User: How does a nanobody grip a site that mixes exposed aromatic rings, acidic side chains and free backbone groups, mostly on loops? The target is probable neutral protease 2 homolog TRV_06370 from Trichophyton verrucosum.

Target sequence: SNIVTSSCRGSQLRVLQTALSNSARLSRAAASAAQRNPSKMREYFKTADSRTVQKVASRFLSVARESSSGSTGRTTYYCNDNRGGCHPGVLAYTLPSKNQVFNCPSYYQLPALNNRCHGQDQATTTLHELTHNPAVVTPFCEDLGYGYQRVSALPASKAIQNADTYSLFANGM

Starting nanobody: QLQLVESGGGLVQAGGSMRLSCAASRNIIDYYVGWHRQAPGKQRELVAKIFRSSTEYADSVKGRFTISRDNTKNTVYLQMNSLKVEDTAVYYCAAKKPGSTYDYWGQGTQVTVSS

The two are predicted to dock like this:
């Protein structure tokens, strides 16, 4: 992801760089898990058929590549609210038409990584937001459900297009 | 910031049709937009939502209501057919950005279905 240096300075820059590094590692592990763990595929994506496995694994690898791409990336990442989308409790948001991601103040109150299964952290929030970008995931993901309970209720056709399904899959290991 | 204004509500007989409009103050191409309704004494419920070309409907309105958008007019529509007395409510337009949990709300428009 192309980090905007006028927005990302000091500790915020270091936090984002760490989150991107962790997002890349988690996404690579998730791609492998999608290919090797049909039980987990059925749990989150509601099917383990080979076409869905290949699509999910490919999408996680694309997120990993974008997370580690630096200045050659296809997404633009802001550390602050340039477009007025932040409100109390909002962690981050994306403008899919521009492949732009914005972190909000609440993002910086999260841990870098959360030891609890499905716990929120900076890495999986960044992973989640990258799936909203058409340069990374095609078609880009929507927000059809948040959290394990709602995500578990989605049918396969919705789960494949739900951003939080990917972040929970990656964090549920 | 984003302002939403609903219009098109009013009185209609059961079995009739009505179209609601939600006009946005700016480009909404990157927003989820939904119609919600609240009958007196009831909790607000999602009726329909649209993101780009993807739509979703509450079971109670499937086959009768259609949500659509015109990005050139920054407007989202709710076409309501085969209206029932149970559809009587204040209808609200809401929008949010991907990744965000914040909803922008309109003021609402009253729909009254008479028997």
């Amino acid at each position: 992801s192309n980090i905007v240096t006028s927005s990302c300075r000091g500790s915020q820059l270091r936090v984002l760089q760490t989150a991107l590094s962790n997002s890349a590692r988690l996404s690579r592990a998730a791609a492998s898990a999608a290919q090797r763990n049909p039980s987990k595929m059925r749990e989150y994506f509601k099917t383990a058929d080979s076409r869905t496995v290949q699509k999910v694994a490919s999408r996680f690898l694309s997120v990993a590549r974008e997370s580690s791409s630096g200045s050659t990336g296809r997404t633009t990442y802001y550390c602050n609210d340039n477009r007025g989308g932040c409100h109390p409790g909002v962690l981050a948001y994306t403008l899919p038409s521009k492949n732009q991601v914005f972190n909000c103040p609440s993002y910086y109150q999260l841990p870098a990584l959360n030891n609890r299964c499905h716990g929120q952290d900076q890495a999986t929030t960044t992973l989640h937001e990258l799936t909203h970008n058409p340069a990374v995931v095609t078609p880009f993901c929507e927000d059809l459900g948040y959290g394990y309970q709602r995500v578990s209720a989605l049918p396969a056709s919705k789960a494949i297009q739900n951003a939080d399904t990917y972040s929970l899959f990656a964090n549920g290991m | 910031q984003l302002q939403l204004v609903e219009s098109g509500g009013g009185l209609v007989q059961a079995g009739g049709s009505m179209r609601l409009s939600c006009a946005a103050s700016r480009n909404i191409i990157d927003y989820y937009v939904g119609w919600h309704r609240q009958a007196p004494g009831k909790q607000r419920e999602l009726v329909a939502k649209i993101f780009r070309s993807s739509t979703e409907y509450a079971d109670s309105v499937k086959g009768r209501f259609t949500i659509s958008r015109d990005n050139t007019k920054n407007t989202v529509y709710l076409q309501m057919n085969s209206l029932k007395v149970e559809d009587t409510a204040v209808y609200y337009c809401a929008a949010k950005k991907p990744g965000s949990t914040y909803d922008y709300w309109g003021q609402g428009t009253q729909v009254t279905v008479s028997s």

Advisor: It has to cover nonpolar surface while finding partners for the polar groups it buries. All structures and binding effects discussed here are computed, not measured. Numbering runs sequentially along each chain, with no antibody scheme, and each variant is compared with the parent sequence, the best design so far.

User: Binder Thr101 in CDR3 only grazes target Gly89 and Val90. What is the verdict on Thr101 to Ser?

Advisor: Strongly unfavourable; predicted binding falls, and no reliable bound arrangement emerges. Such light contacts do not explain why losing a methyl group costs so much. Thr101 stays.

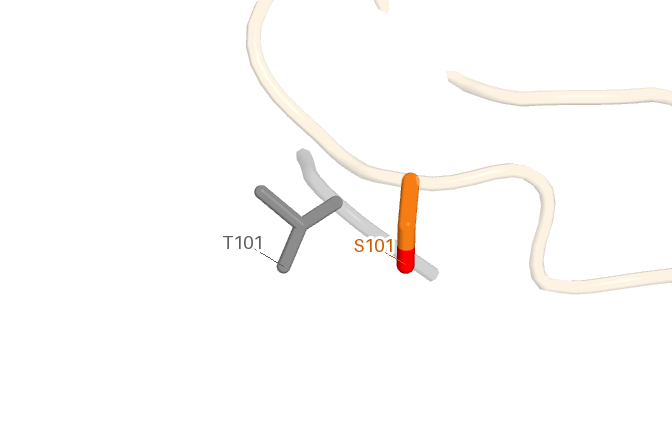
Thr101 to Ser, with the old side chain gray, the new one orange and target residues, wherever drawn, blue. Throughout, dashed lines are the polar contacts of just the one model drawn; the text goes by what most predictions agree on, which may be fewer bonds.

User: Binder Tyr102 rests against target His87. Is Tyr102 to Val an improvement?

Advisor: No, it is probably a step backward in the predictions, so Tyr102 stays. The binder's placement becomes uncertain; a branched aliphatic group may be a poor partner for the histidine ring.

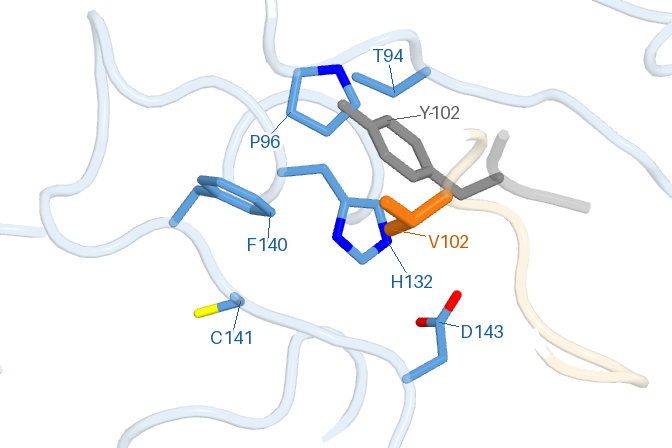
Tyr102 to Val, with target Thr94, His132 and Phe140.

User: Binder Phe51 in CDR2 touches target Phe140 and Glu142. With Phe51 to Ile, does the binder hold on differently?

Advisor: Yes, it is predicted to hold on better, and Ile51 carries forward. It touches only Phe140, while binder Lys49 gains a salt bridge to target Glu142. The backbones of binder Gly99 and Ser100 gain hydrogen bonds to target His132 and Tyr146, respectively. The smaller side chain may give the acid room to meet a charged partner.

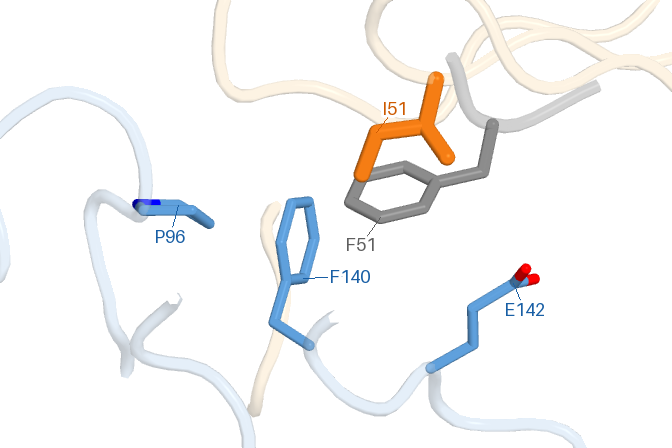
Phe51 to Ile, with target Pro96, Phe140 and Glu142.

User: Binder Asp30 in CDR1 lies along target Leu95, Pro96 and Ser97, hydrogen bonding to the serine. Binder Lys97 touches target Gly85, Tyr93 and Leu95 and bonds to the Arg83 backbone. Does Asp30 to Asn with Lys97 to Leu raise, lower or preserve binding?

Advisor: It raises predicted binding, and both changes are kept. Asn30 retains the hydrogen bonds, Leu97 sits against target Tyr93, and binder Lys96 gains a salt bridge to target Asp143. Leucine may suit that aromatic surface, though this pair cannot assign credit.

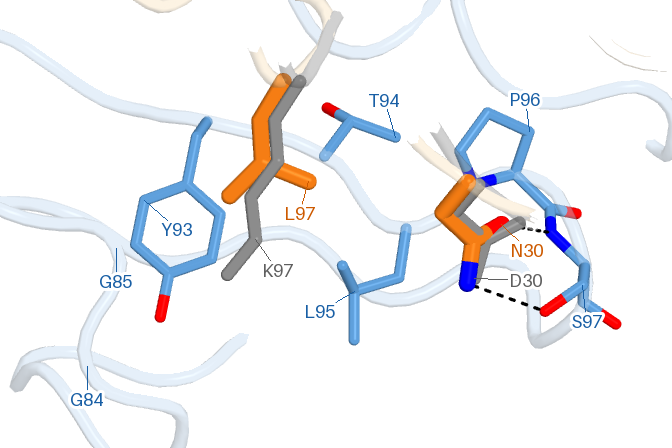
Asp30 to Asn and Lys97 to Leu, with target Tyr93, Leu95 and Ser97.

User: Given that bridge to target Asp143, how would you judge binder Lys96 to Arg?

Advisor: Very unfavourable; computed binding drops sharply, with no dependable pose. The charge is unchanged, so the bulkier guanidinium group may not fit. Lys96 stays.

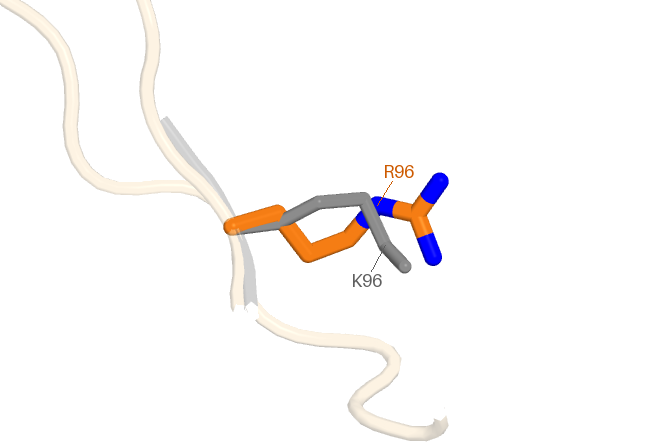
Lys96 to Arg in the binder.

User: Binder Asn30 touches target Leu95 and Pro96 and bonds to Ser97, while binder Glu56 pairs with target Lys158. Does Asn30 to Asp with Glu56 to Asp improve on the parent sequence?

Advisor: Yes, a predicted improvement, and both carry forward. Asp30 again fits against target Ser97, Asp56 keeps the salt bridge, and binder Leu97 reaches target Leu95. A shorter acid may hold its bridge with less loss of freedom, but either change could be responsible.

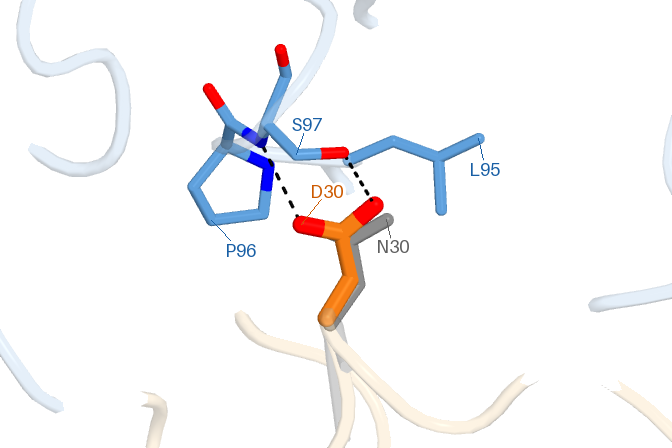
Asn30 to Asp, with target Leu95, Pro96 and Ser97.

User: Binder Ile51 contacts target Phe140. Binder Pro98 touches target Pro96 and His132 and bonds backbone to backbone with Thr94. Do Ile51 to Tyr and Pro98 to Gln alter the hold?

Advisor: Yes, the modelled hold is far weaker, so neither is kept. Both positions retain their contacts, but binder Lys49 loses its bridge and binder Arg52 leaves target Phe140. A ring at position 51 may crowd this region, although glutamine could contribute.

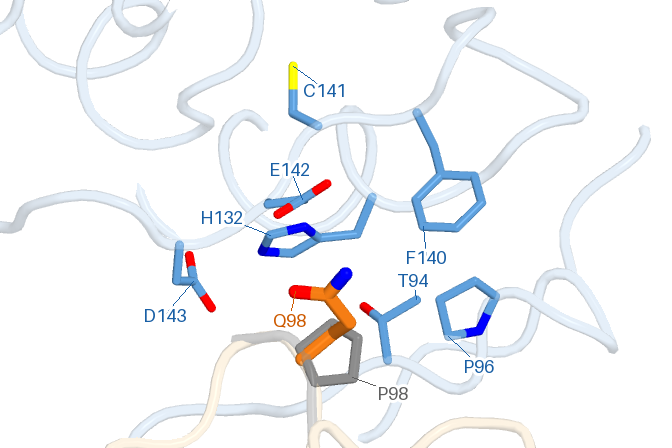
Pro98 to Gln, with target Thr94, Pro96 and His132.

User: Binder Thr101 now touches target Tyr146, and binder Tyr102 still meets target His87. Does Thr101 to Ser with Tyr102 to Phe raise, lower or preserve binding?

Advisor: It roughly preserves predicted binding, and the parent sequence stands. Ser101 just brushes target Gly89 and Val90, while Phe102 keeps the histidine contact, suggesting that the tyrosine hydroxyl is dispensable here.

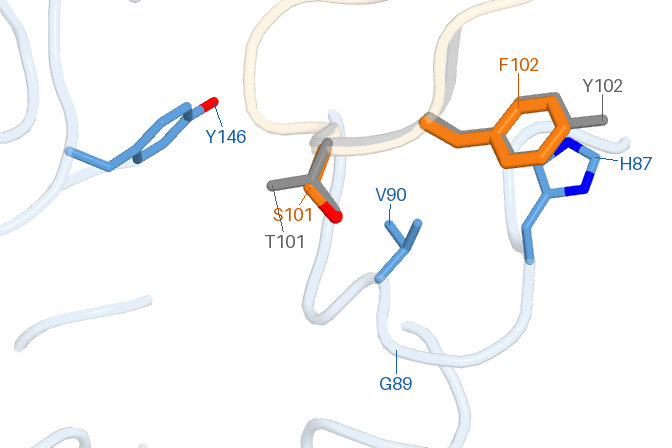
Thr101 to Ser and Tyr102 to Phe, with target His87, Val90 and Tyr146.

User: Binder Leu97 covers target Tyr93 and Leu95, and binder Thr101 meets target Tyr146. What is your verdict on Leu97 to Lys with Thr101 to Ser?

Advisor: Unfavourable; predicted binding falls steeply, and both are dropped. Lys97 recovers its earlier contacts, but the binder loses the Lys96 bridge to target Asp143 and the Ser100 and Thr101 contacts with target Tyr146. Serine was tolerated alongside Phe102, so suspicion falls on lysine, without proof.

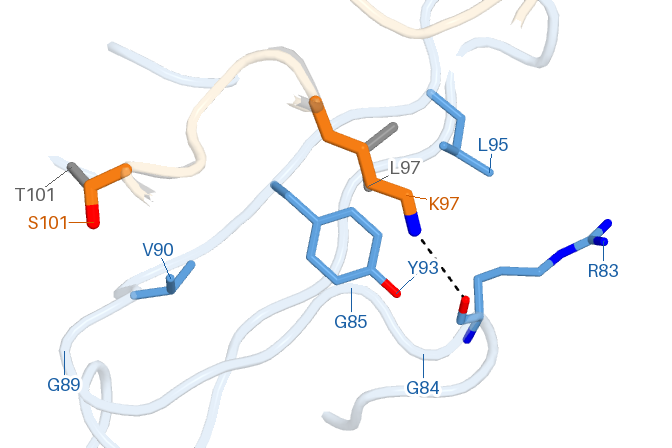
Leu97 to Lys and Thr101 to Ser, with target Arg83, Val90, Tyr93 and Leu95.

User: Binder Tyr32 touches target Glu142 and bonds to the Asp143 backbone; binder Tyr102 lies against target His87. Is Tyr32 to Thr with Tyr102 to Asn an improvement?

Advisor: No, it is predicted to be on par, and the parent sequence remains. Thr32 has no lasting contact, while Asn102 both touches and hydrogen bonds to His87. The gain may offset the loss.

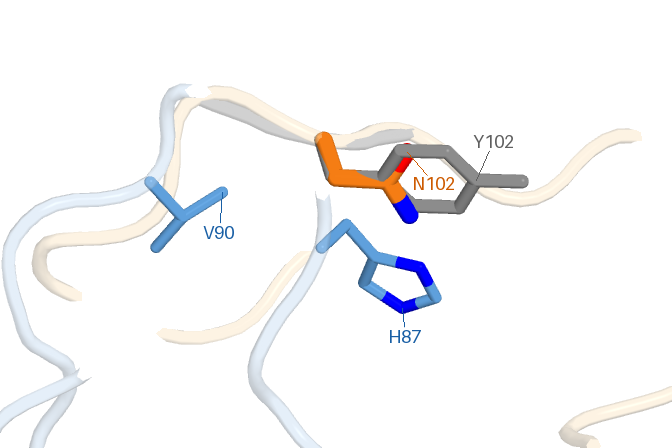
Tyr102 to Asn, with target His87 and Val90.

User: Binder Leu97 sits on target Tyr93 and Leu95. Does Leu97 to Met change the grip?

Advisor: Yes, the predicted grip loosens, so Leu97 stays. Methionine touches the same residues, so those contacts offer no explanation; its flexible chain may cost more to immobilize.

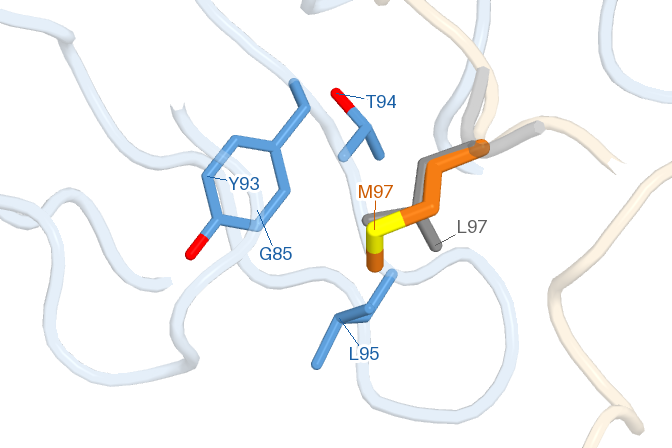
Leu97 to Met, with target Tyr93 and Leu95.

User: Binder Tyr102 contacts target His87, whereas binder Asp103 has no consistent target partner. Does Tyr102 to Leu with Asp103 to Leu raise, lower or preserve binding?

Advisor: It lowers computed binding, and neither is kept. Leu102 still meets His87 and Leu103 finds no partner, but binder Tyr104 no longer lies against that histidine, and binder Tyr32 and Leu97 each lose a contact. His87 may prefer flat neighbours, though removing the acid could also disturb the loop.

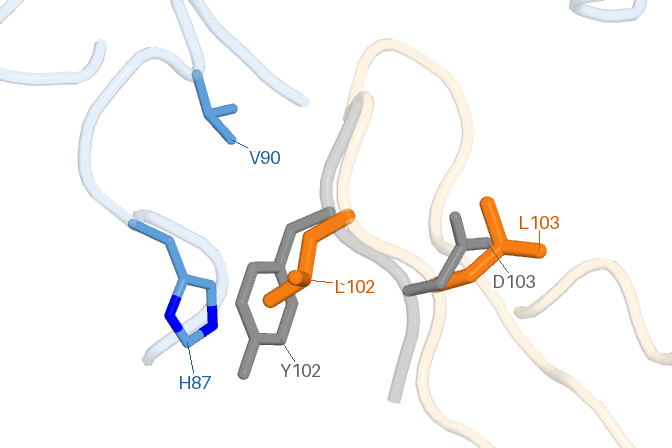
Tyr102 to Leu and Asp103 to Leu, with target His87 and Val90.

User: Binder Arg52 in CDR2 leans on target Phe140. How would you judge Arg52 to Leu?

Advisor: Favourable; predicted binding goes up, and Leu52 joins the parent sequence. It contacts target Pro96 and Ser97 as well as Phe140, and binder Gln1 picks up target His87. This largely nonpolar patch probably suits leucine better than a long, charged side chain.

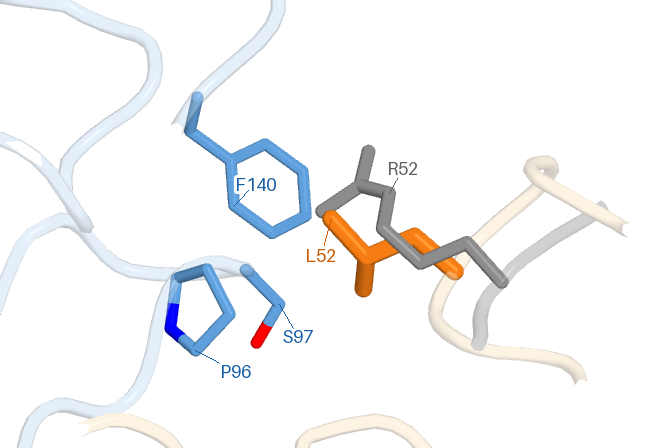
Arg52 to Leu, with target Pro96, Ser97 and Phe140.

User: Binder Leu97 now touches only target Tyr93. Is Leu97 to Pro an improvement?

Advisor: No, it is a predicted step backward, and leucine remains. Proline keeps that contact, but binder Gln1 loses target His87 and binder Arg26 loses its bond to the target Arg83 backbone. Proline's constrained backbone may shift how the binder sits.

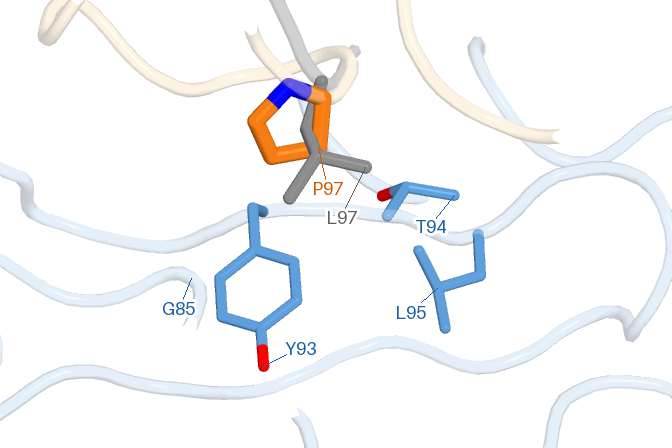
Leu97 to Pro, with target Gly85, Tyr93 and Leu95.

User: Binder Pro98 meets target Thr94, Pro96 and His132. Does Pro98 to Leu make the binder hold differently?

Advisor: Not really; the modelled hold is about the same, and Pro98 stays. Leucine keeps those contacts, including the backbone bond, and adds target Phe140. Lost contacts from binder Gln1 and Arg26 may cancel the benefit.

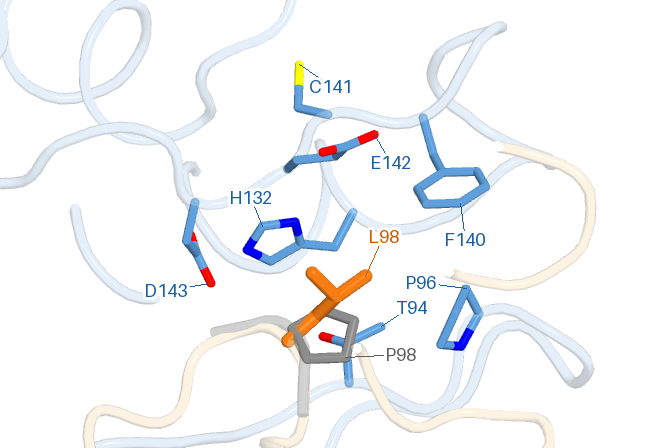
Pro98 to Leu, with target Thr94, Pro96, His132 and Phe140.

User: Binder Lys49 bridges to target Glu142, and binder Pro98 has the same partners as before. Does Lys49 to His with Pro98 to Lys raise, lower or preserve binding?

Advisor: It greatly lowers predicted binding, so neither is kept. Lys98 retains proline's contacts, but His49 hardly reaches Glu142, and binder Tyr32 also loses that residue. The broken salt bridge is a plausible cause, though the new charge at position 98 may matter too.

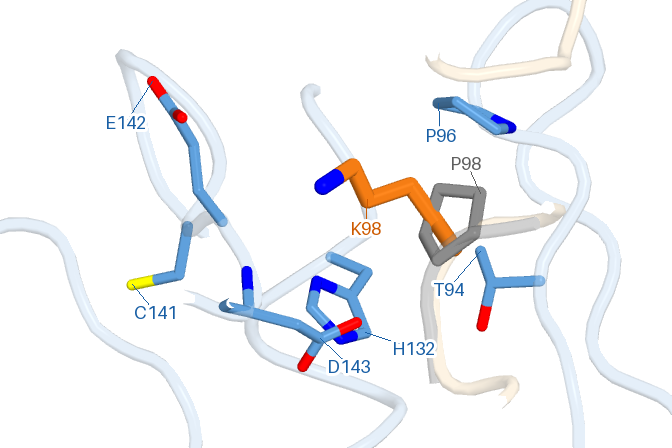
Pro98 to Lys, with target Thr94, Pro96 and His132.

User: Which design ranks best overall?

Advisor: The one combining Phe51 to Ile, Arg52 to Leu, Glu56 to Asp and Lys97 to Leu. It is predicted to bind far better than the start, with a confidently modelled interface.

Its sequence: QLQLVESGGGLVQAGGSMRLSCAASRNIIDYYVGWHRQAPGKQRELVAKIILSSTDYADSVKGRFTISRDNTKNTVYLQMNSLKVEDTAVYYCAAKLPGSTYDYWGQGTQVTVSS

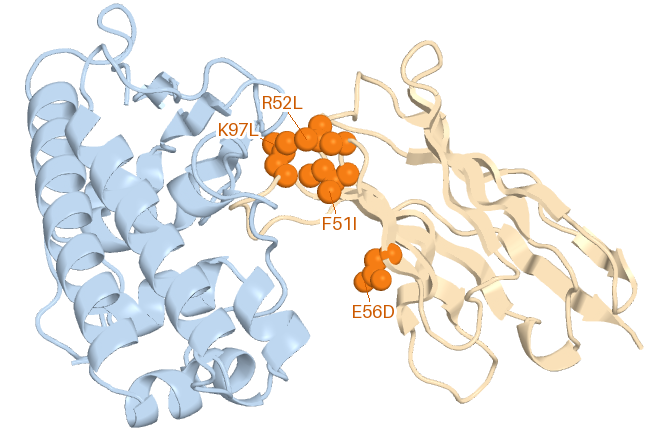
The whole final complex, with the target pale blue, the binder pale orange and side chains that differ from the start as orange spheres.

User: What does this target want from a binder?

Advisor: The predictions favor branched nonpolar side chains at binder positions 51, 52 and 97: Ile51 and Leu52 around target Phe140, and Leu97 on target Tyr93. Salt bridges accompany them, from binder Lys49, Lys96 and Asp56 to target Glu142, Asp143 and Lys158, respectively. Binder Asp30 bonds to target Ser97, and the backbone of binder residues 98 to 100 bonds to target Thr94, His132, Asp143 and Tyr146. Flat side chains at binder positions 102 and 104 appear to suit target His87.

In the binder, the predictions argue against arginine at 96, methionine or proline at 97, and aromatic rings at 51. With less certainty, they disfavor lysine at 97, aliphatic residues at 102 and replacing Lys49. Threonine is the safer choice at 101, where serine is tolerated in only one combination.